Antibody variants against an FeS cluster biogenesis domain-containing protein

The target is an FeS cluster biogenesis domain-containing protein: MIQITPSAVTEIKKLLAEQNQPNMGLRVAVFSGGCSGMSYRLVFDEKQEHDQIQDFDGLKVFIDEQSNTLLEGTSIDFVDSAEERGFKFSNPNIPKEPDCGGCRGCH

The starting antibody Fv, numbered sequentially along each chain: VH: EVQLVQSGAEVKKPGESLRISCKGSGYTFTSHYISWVRQMPGKGLEWMGRINPGNSRTNYSPSFQGHVTLSADKSISTAYLQWSSLKASDTAIYYCARQLTRANPVLYSWGQGTLVTVSS VL: DIQMTQSPSSLSASVGDRVTITCRASQSSLFLVNWYQQKPGKAPKLLIYADDNLKSGVPSRFSGRLSGTDFTLTISSLQPEDFATYYCQQSNLRPFTFGQGTKVEIK

The two are predicted to dock like this:
Amino acid sequence: MIQITPSAVTEIKKLLAEQNQPNMGLRVAVFSGGCSGMSYRLVFDEKQEHDQIQDFDGLKVFIDEQSNTLLEGTSIDFVDSAEERGFKFSNPNIPKEPDCGGCRGCH
Amino acid sequence: EVQLVQSGAEVKKPGESLRISCKGSGYTFTSHYISWVRQMPGKGLEWMGRINPGNSRTNYSPSFQGHVTLSADKSISTAYLQWSSLKASDTAIYYCARQLTRANPVLYSWGQGTLVTVSS
Amino acid sequence: DIQMTQSPSSLSASVGDRVTITCRASQSSLFLVNWYQQKPGKAPKLLIYADDNLKSGVPSRFSGRLSGTDFTLTISSLQPEDFATYYCQQSNLRPFTFGQGTKVEIK
């Protein structure tokens, strides 16, 4: 189960409405890589076979089986500040990326 | 090591059919989309569409919908791009590329390209 | 469809120069811009995926950045082997469109 803050839901719905493509929802995914460890991404997509589906005030969110375990406890927020603007992911169950010694693509 | 090996160059006439291939190795073929990208002579890259070889689901760019067909034979780890009736404007290099994940449709690994020449 | 407009369409620079290529999306979208390098007669190669992640084996002089709808590829110190055409691609919403390309020539 993931959590999405109201500010994030509002922003995602706004972006999705601008796309004007029916049957689209938000795909939330995670992949391992880079110096920061886990990489989280948001993509507009259709429902796929075997997706887990969550609903946030009418926003459909799709998570594939392989990502579902890794996303457990993840929270998605939207930040709009002087330093940065964008979606933020946090997961208290995953350690902060303390080192990337085995990551050859990190720079 | 991930490899995508494409079939050789083709010289065809307008109205002929053609199927070109892309064989994947070094990874689980059915777990990744294969995208096809066109590059016309002297032009940039155009995403044509993709196929999920595990269930044969396809997505086409509107520019190519109805003009080409994507398919795959998972028993031999091979994806196909097919025309039922070639046009001279189909002259191009065609690349296959493997997506990293469903949610990150980056074209991580590329085939070497197949030159298709269509002339009367 | 989201159009990706690259600038400049071509540039000439000297070895050691800092080079910046800009890619602008035609509308707001979630992040996920990839950068590819293509040398004459060769297949494209992935450099940067998901805005700022270097592919393994790509030199650290390459970097990516997002600011609003502007995505930039920077080569901090141009090398002779960086002569190529560079493409951005959005991978947020199908069709996954490419920019027109930027040809980088070494003086």
């Amino acid at each position: 189960m993931i959590q999405i803050t109201p500010s994030a839901v509002t922003e995602i719905k706004k972006l999705l409405a601008e796309q004007n493509q029916p049957n689209m929802g938000l795909r939330v995914a995670v992949f391992s890589g880079g110096c920061s460890g886990m990489s989280y991404r948001l993509v507009f997509d259709e429902k796929q076979e075997h997706d887990q589906i969550q609903d946030f005030d009418g926003l459909k969110v799709f998570i594939d089986e392989q990502s579902n375990t890794l996303l457990e406890g993840t929270s998605i927020d939207f930040v709009d500040s002087a330093e940065e603007r964008g979606f933020k992911f946090s997961n208290p169950n995953i350690p902060k990326e303390p080192d990337c010694g085995g990551c050859r693509g990190c720079h | 090591e991930v490899q995508l090996v494409q079939s050789g160059a083709e010289v065809k006439k307008p109205g002929e059919s053609l199927r070109i291939s892309c064989k994947g190795s070094g990874y689980t073929f059915t777990s990744h989309y294969i995208s096809w990208v066109r590059q016309m002579p002297g032009k940039g890259l155009e995403w044509m569409g993709r196929i999920n070889p595990g269930n044969s689901r396809t997505n086409y760019s509107p520019s190519f919908q109805g003009h080409v067909t994507l398919s795959a034979d998972k028993s031999i780890s091979t994806a196909y791009l097919q025309w039922s009736s070639l046009k001279a404007s189909d002259t191009a290099i065609y690349y296959c590329a493997r997506q990293l994940t469903r949610a990150n449709p980056v074209l991580y690994s590329w085939g070497q390209g197949t030159l298709v020449t269509v002339s009367s | 469809d989201i159009q990706m407009t690259q600038s400049p369409s071509s540039l000439s620079a000297s070895v050691g120069d800092r080079v910046t290529i800009t890619c602008r999306a035609s509308q707001s979208s979630l992040f996920l811009v990839n950068w590819y390098q293509q040398k004459p007669g060769k297949a494209p190669k992935l450099l940067i995926y998901a805005d700022d992640n270097l592919k393994s084996g790509v030199p650290s002089r390459f970097s990516g950045r997002l600011s609003g709808t502007d995505f930039t590829l920077t080569i901090s110190s141009l090398q002779p082997e960086d002569f190529a055409t560079y493409y951005c691609q959005q991978s947020n919403l199908r069709p996954f469109t490419f920019g027109q390309g930027t040809k980088v020539e070494i003086k």

All structures and outcomes here come from computational prediction, so real binding may differ.

1. Problem: Heavy R57Y replaces a salt bridge partner of target E46, and light A50T alters a residue grazing target R41. Is this variant predicted to bind worse? Solution: No, about equally, so the start remains the working design. The pose is too uncertain to show whether anything makes up for the lost charge.

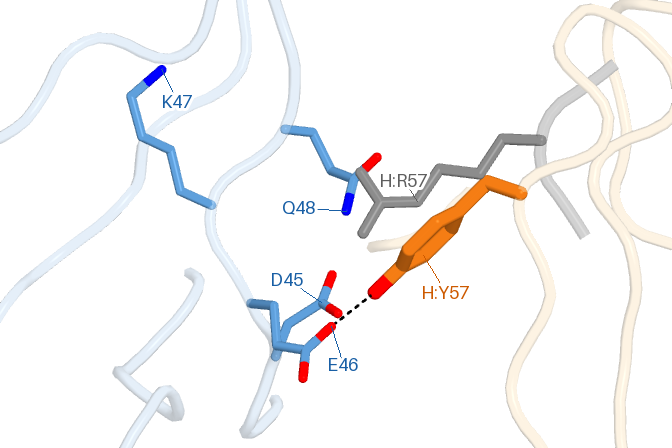
Heavy R57Y near target E46, with the old side chain gray, the new one orange and target residues blue. Only one of the repeated predictions is pictured each time, with dashes for its possible hydrogen bonds; the discussion ignores those that don't recur across predictions.

2. Problem: Heavy A103 rests against target R27, and light L93 against target Q19 and F44. Could heavy A103S with light L93Y cost the binder some grip? Solution: No, the predicted grip tightens, and both are kept. Both retain their packing, S103 adds a hydrogen bond to target D64, and heavy L100 meets target F31. Either the serine hydroxyl or the broader aromatic ring could be responsible.

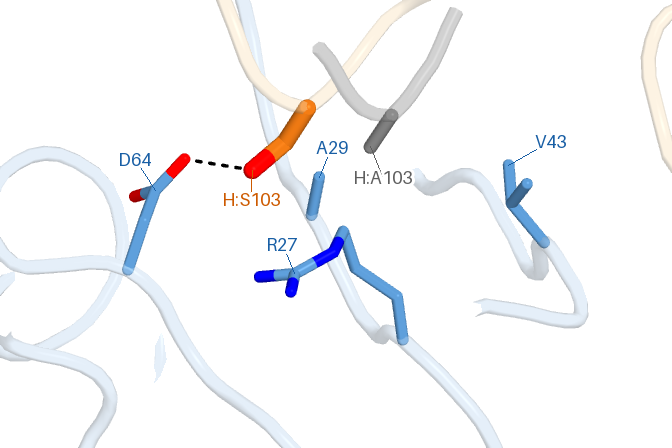
Heavy A103S near target R27 and D64.

3. Problem: Heavy S103 touches target R27 and bonds to target D64. Does S103L give better affinity than the working design has? Solution: No, predicted affinity is poorer, and serine stays. No reliable pose emerges, but leucine cannot supply that hydrogen bond and may be too bulky for these charged surroundings.

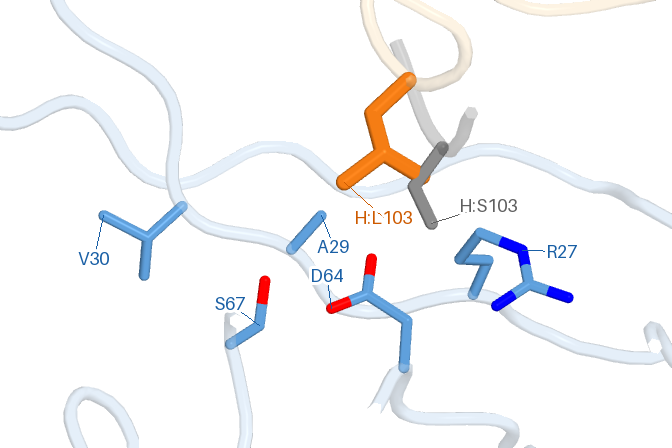
Heavy S103L near target R27, D64 and S67.

4. Problem: Heavy R102 brushes target Q48, while heavy S103 engages target R27 and D64. Do R102V and S103G render the binder less effective? Solution: Yes, it is predicted to be less effective, and both are dropped. The new contacts are uncertain. Losing the hydroxyl and loosening the loop could hurt, though valine may share the blame.

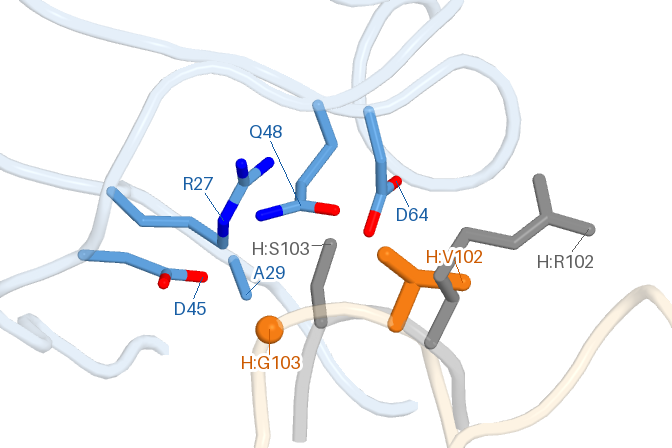
Heavy R102V and S103G near target R27, Q48 and D64.

5. Problem: Heavy Q99 and light S29 lack stable target contacts, and heavy R102 only skims target Q48. What is the call on heavy Q99E, heavy R102L and light S29T: keep, cut or indifferent? Solution: Keep all three; predicted binding improves. The L102 backbone hydrogen-bonds to target Q48, E99 and T29 make no lasting contact, and heavy L100 leaves target F31. Less positive charge near target R27 may help, but no mutation is tested alone.

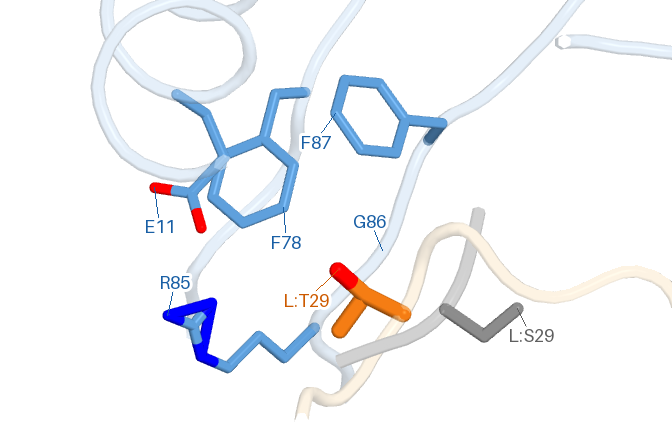
Light S29T near target F78, R85 and F87, with the old binder laid onto the new pose.

6. Problem: Heavy R50 forms a salt bridge with target D45, light A50 grazes target S39 and R41, and light Y93 lies against target Q19 and F44. If built, would a variant with heavy R50H, light A50W and light Y93W beat the working design? Solution: Probably not; it is predicted to fall far short and is discarded. Its pose is unresolved, but a lost salt bridge and crowding by the tryptophans are plausible causes.

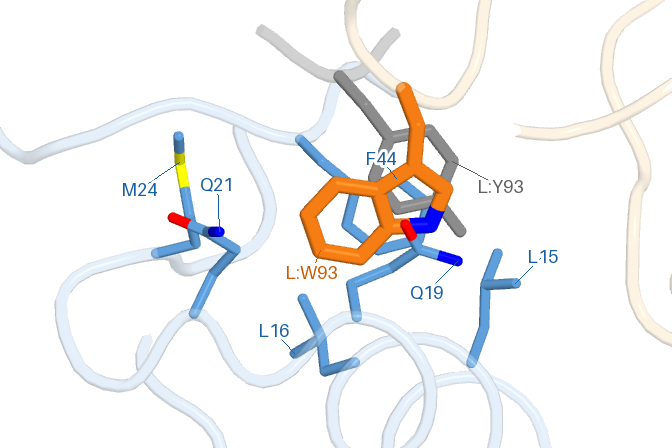
Light Y93W near target Q19, Q21 and F44.

7. Problem: Heavy N59 just reaches target E46, as light N53 does target S39. Is a variant with heavy N59P and light N53L going to bind worse? Solution: Yes, far worse in the prediction, and neither is kept. L53 settles against target F31 and G33, and heavy R57 pairs with target E46, but P59 has no stable contact. Heavy R50, heavy L102 and light Q27 lose their bonds to target D45, Q48 and Q19, respectively. Proline may distort heavy CDR2, though leucine could also contribute.

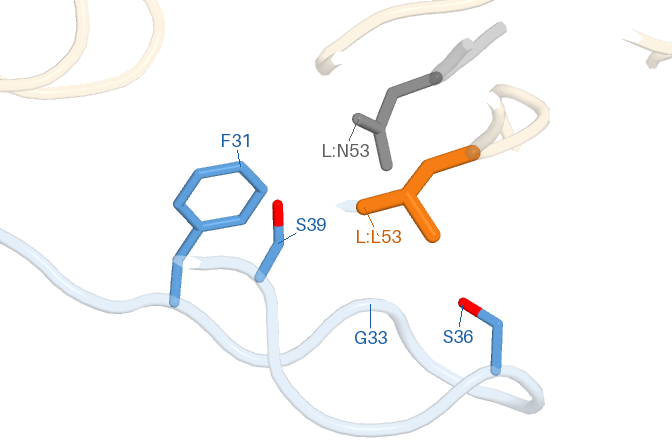
Light N53L near target F31, G33 and S39.

8. Problem: Heavy N104 sits against target F31 and R41, hydrogen-bonding to the latter. Could N104Q cost some grip? Solution: Yes, the predicted grip loosens greatly, and the working design stands. Q104 retains the packing but loses the bond, and heavy L102 loses its bond to target Q48, although heavy R57 gains a salt bridge to target E46. In this setting, the longer side chain probably misplaces its amide.

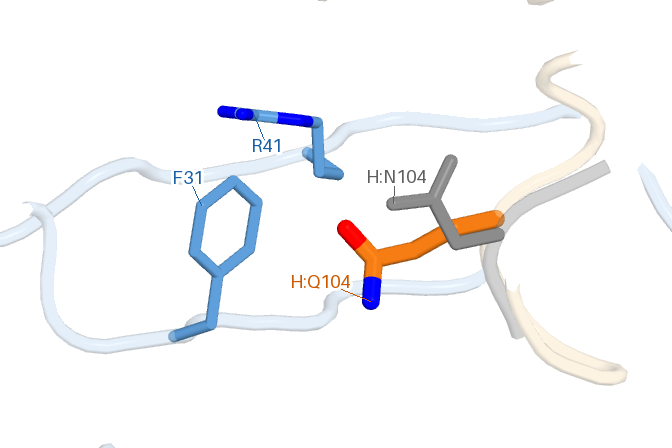
Heavy N104Q near target F31 and R41.

9. Problem: Heavy S103 engages target R27 and D64, and light N53 skims target S39. Do heavy S103G and light N53L give better affinity? Solution: No, computed affinity is much poorer, and both are rejected. The pose shifts, with G103 only brushing target R27, V43 and D45. L53 meets target F31 and G33 and the light A50 backbone bonds to target R41, but heavy L102 and N104 lose their bonds to target Q48 and R41. The serine may anchor heavy CDR3, although its effect is not isolated here.

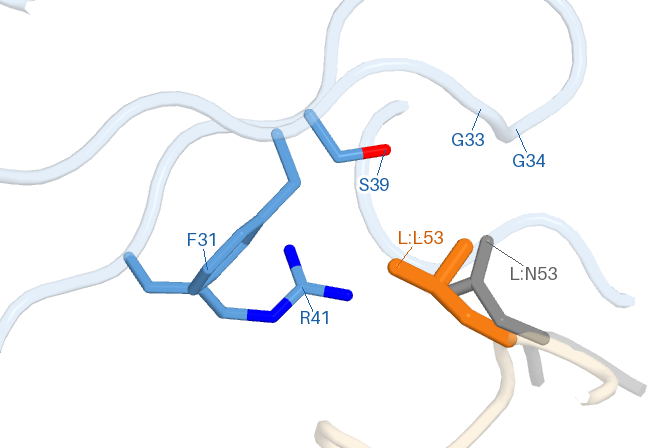
Light N53L near target F31, G33 and R41.

10. Problem: Light F96 has no lasting target contact. Does F96W render the binder less effective? Solution: No, it is predicted to be more effective, and W96 joins the working design. The larger ring just reaches target V43, while heavy N104 stops packing against target R41. These contacts do not readily explain the gain.

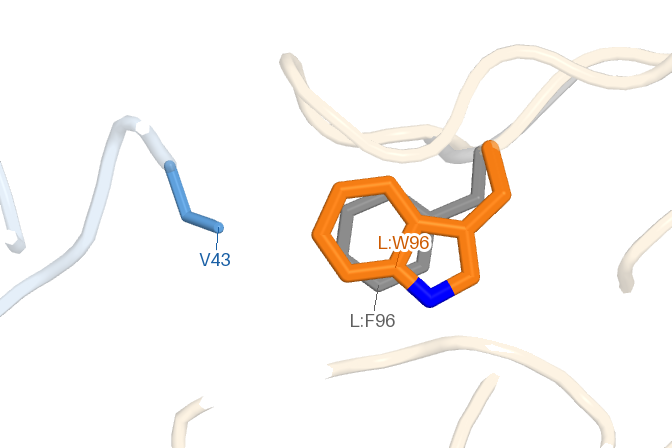
Light F96W near target V43.

11. Problem: Heavy N55 lacks a stable contact, and heavy N104 now only grazes target F31 and R41. Keep, cut or indifferent for N55S with N104Q? Solution: Keep both; modelled binding improves. S55 rests on target E49, while Q104 bonds to the backbone of target V30 and lies against target F31. Heavy Y33 meets target Q48, and heavy N59 and S103 gain hydrogen bonds to target E46 and S67. Since N104Q alone hurts in variant 8, either heavy S55 or light W96 may let it fit differently, or S55 may outweigh its cost.

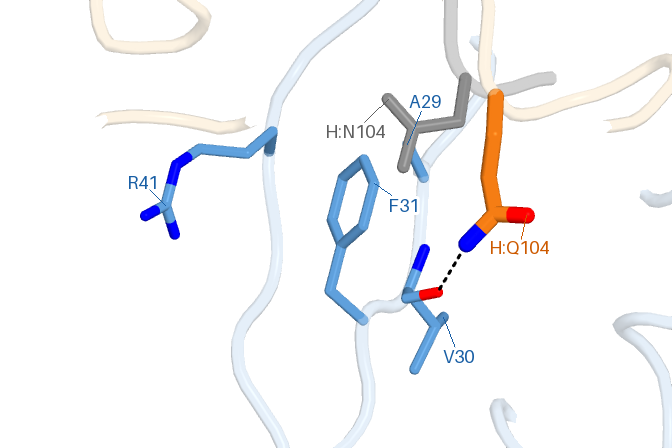
Heavy N104Q near target V30, F31 and R41.

12. Problem: Heavy S31, L107 and Y108 make no consistent target contact. If built, would a variant with S31D, L107F and Y108F beat the working design? Solution: Probably not; predicted binding falls far short, and none is kept. The new residues also lack steady contacts. Light Y93 and W96 gain packing with target Q21 and V43, but heavy N59, S103 and Q104 lose their bonds to target E46, S67 and V30. This suggests indirect reshaping of the loops.

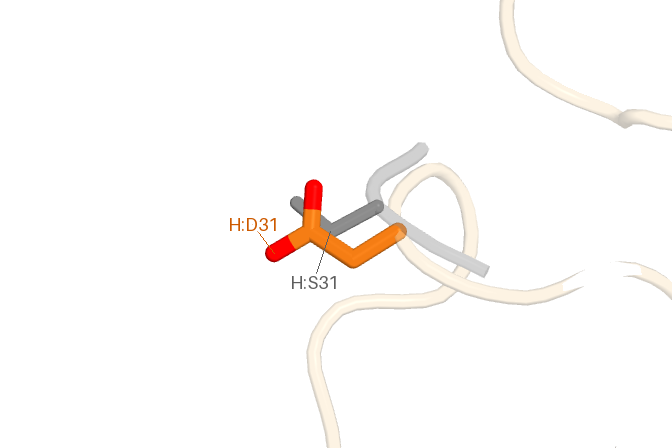
Heavy S31D, with no target residue close enough to draw.

13. Problem: Light T29 skims target L15, F78, R85 and F87, and light N53 skims target F31, S32 and R104. Is the variant with T29V and N53I expected to bind worse? Solution: Yes, worse, and it is set aside. I53 leans on target F31, V29 has no stable contact, and heavy N59 loses its bond to target E46. One or both sites may prefer a polar group.

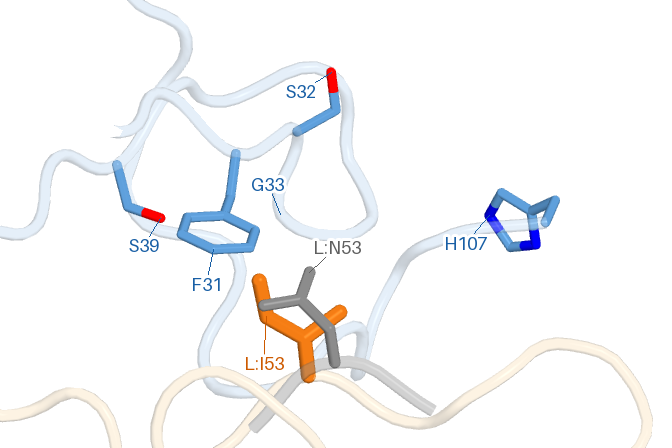
Light N53I near target F31, S32 and G33.

14. Problem: Heavy R57 forms salt bridges with target E46 and E49 and bonds to the backbone of target K47, whereas heavy S31 and L107 lack stable contacts. Could S31D, R57S and L107F cost some grip? Solution: Yes, the modelled grip loosens sharply, and all are dropped. None of the new residues holds the target, the pose moves, and heavy Y33, N59 and S103 lose contacts with target Q48, E46 and S67. The missing positive charge probably explains part of this.

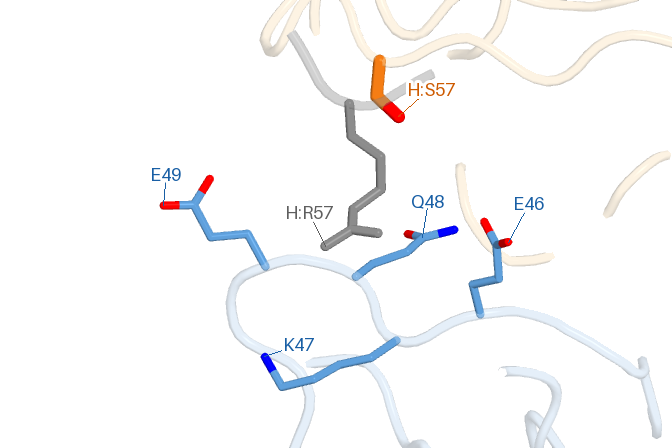
Heavy R57S near target E46, K47 and E49.

15. Problem: Heavy R57 engages target E46, K47 and E49. Does R57S alone give better affinity? Solution: No, predicted affinity is poorer, and arginine stays. S57 makes no lasting contact, and heavy S103 trades its bond to target S67 for packing against target D64. Short, neutral serine seems unable to engage this acidic loop; the larger tyrosine is tolerated in variant 1, but in another background and alongside another mutation. The steeper drop in variant 14 implicates heavy S31D, L107F or both.

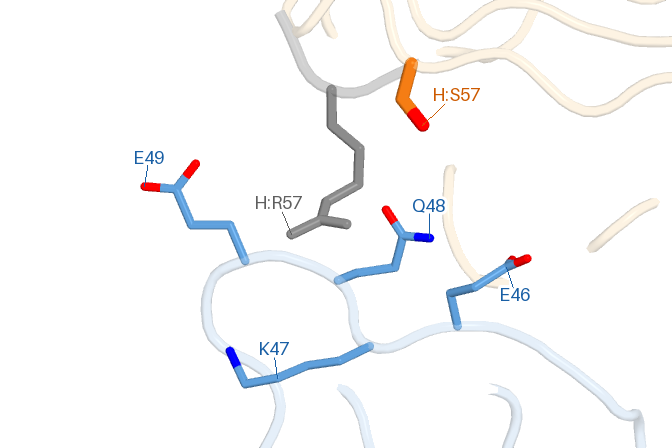
Heavy R57S beside target E46, K47, Q48 and E49.

The best design is variant 11, predicted to bind far better than the start and with a confidently modelled interface. It carries heavy N55S, Q99E, R102L, A103S and N104Q, plus light S29T, L93Y and F96W.

Its sequence: VH: EVQLVQSGAEVKKPGESLRISCKGSGYTFTSHYISWVRQMPGKGLEWMGRINPGSSRTNYSPSFQGHVTLSADKSISTAYLQWSSLKASDTAIYYCARELTLSQPVLYSWGQGTLVTVSS VL: DIQMTQSPSSLSASVGDRVTITCRASQSTLFLVNWYQQKPGKAPKLLIYADDNLKSGVPSRFSGRLSGTDFTLTISSLQPEDFATYYCQQSNYRPWTFGQGTKVEIK

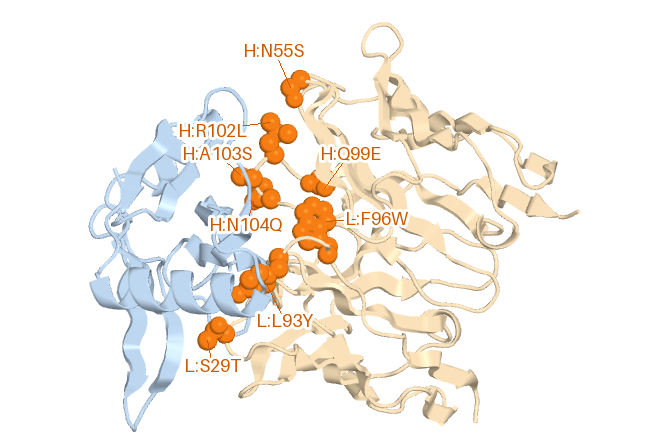
The final complex, with the target pale blue, the binder pale orange and side chains that differ from the start as orange spheres.

Against this target, the predictions favor positive side chains facing the acidic D45, E46 and E49, supplied by heavy R50, heavy R57 and light R94, and a negative one, light D51, facing target R41. They favor aromatic or nonpolar packing, with light Y93 against target Q19 and F44, and heavy V106, light L32 and light Y49 around target F31. Tryptophan is preferred over phenylalanine at light 96. In heavy CDR3, they favor a small hydrogen-bonding residue at 103 and a backbone bond from 102 to target Q48, while the better amide at 104 appears to depend on context.

The predictions disfavor leucine at heavy 103 and serine at heavy 57. On the weaker evidence of combined mutations, they also disfavor heavy G103, P59 and H50, tryptophan at light 50 and 93, hydrophobic residues at light 53, and heavy D31 with F107, even though that pair makes no steady contact with the target.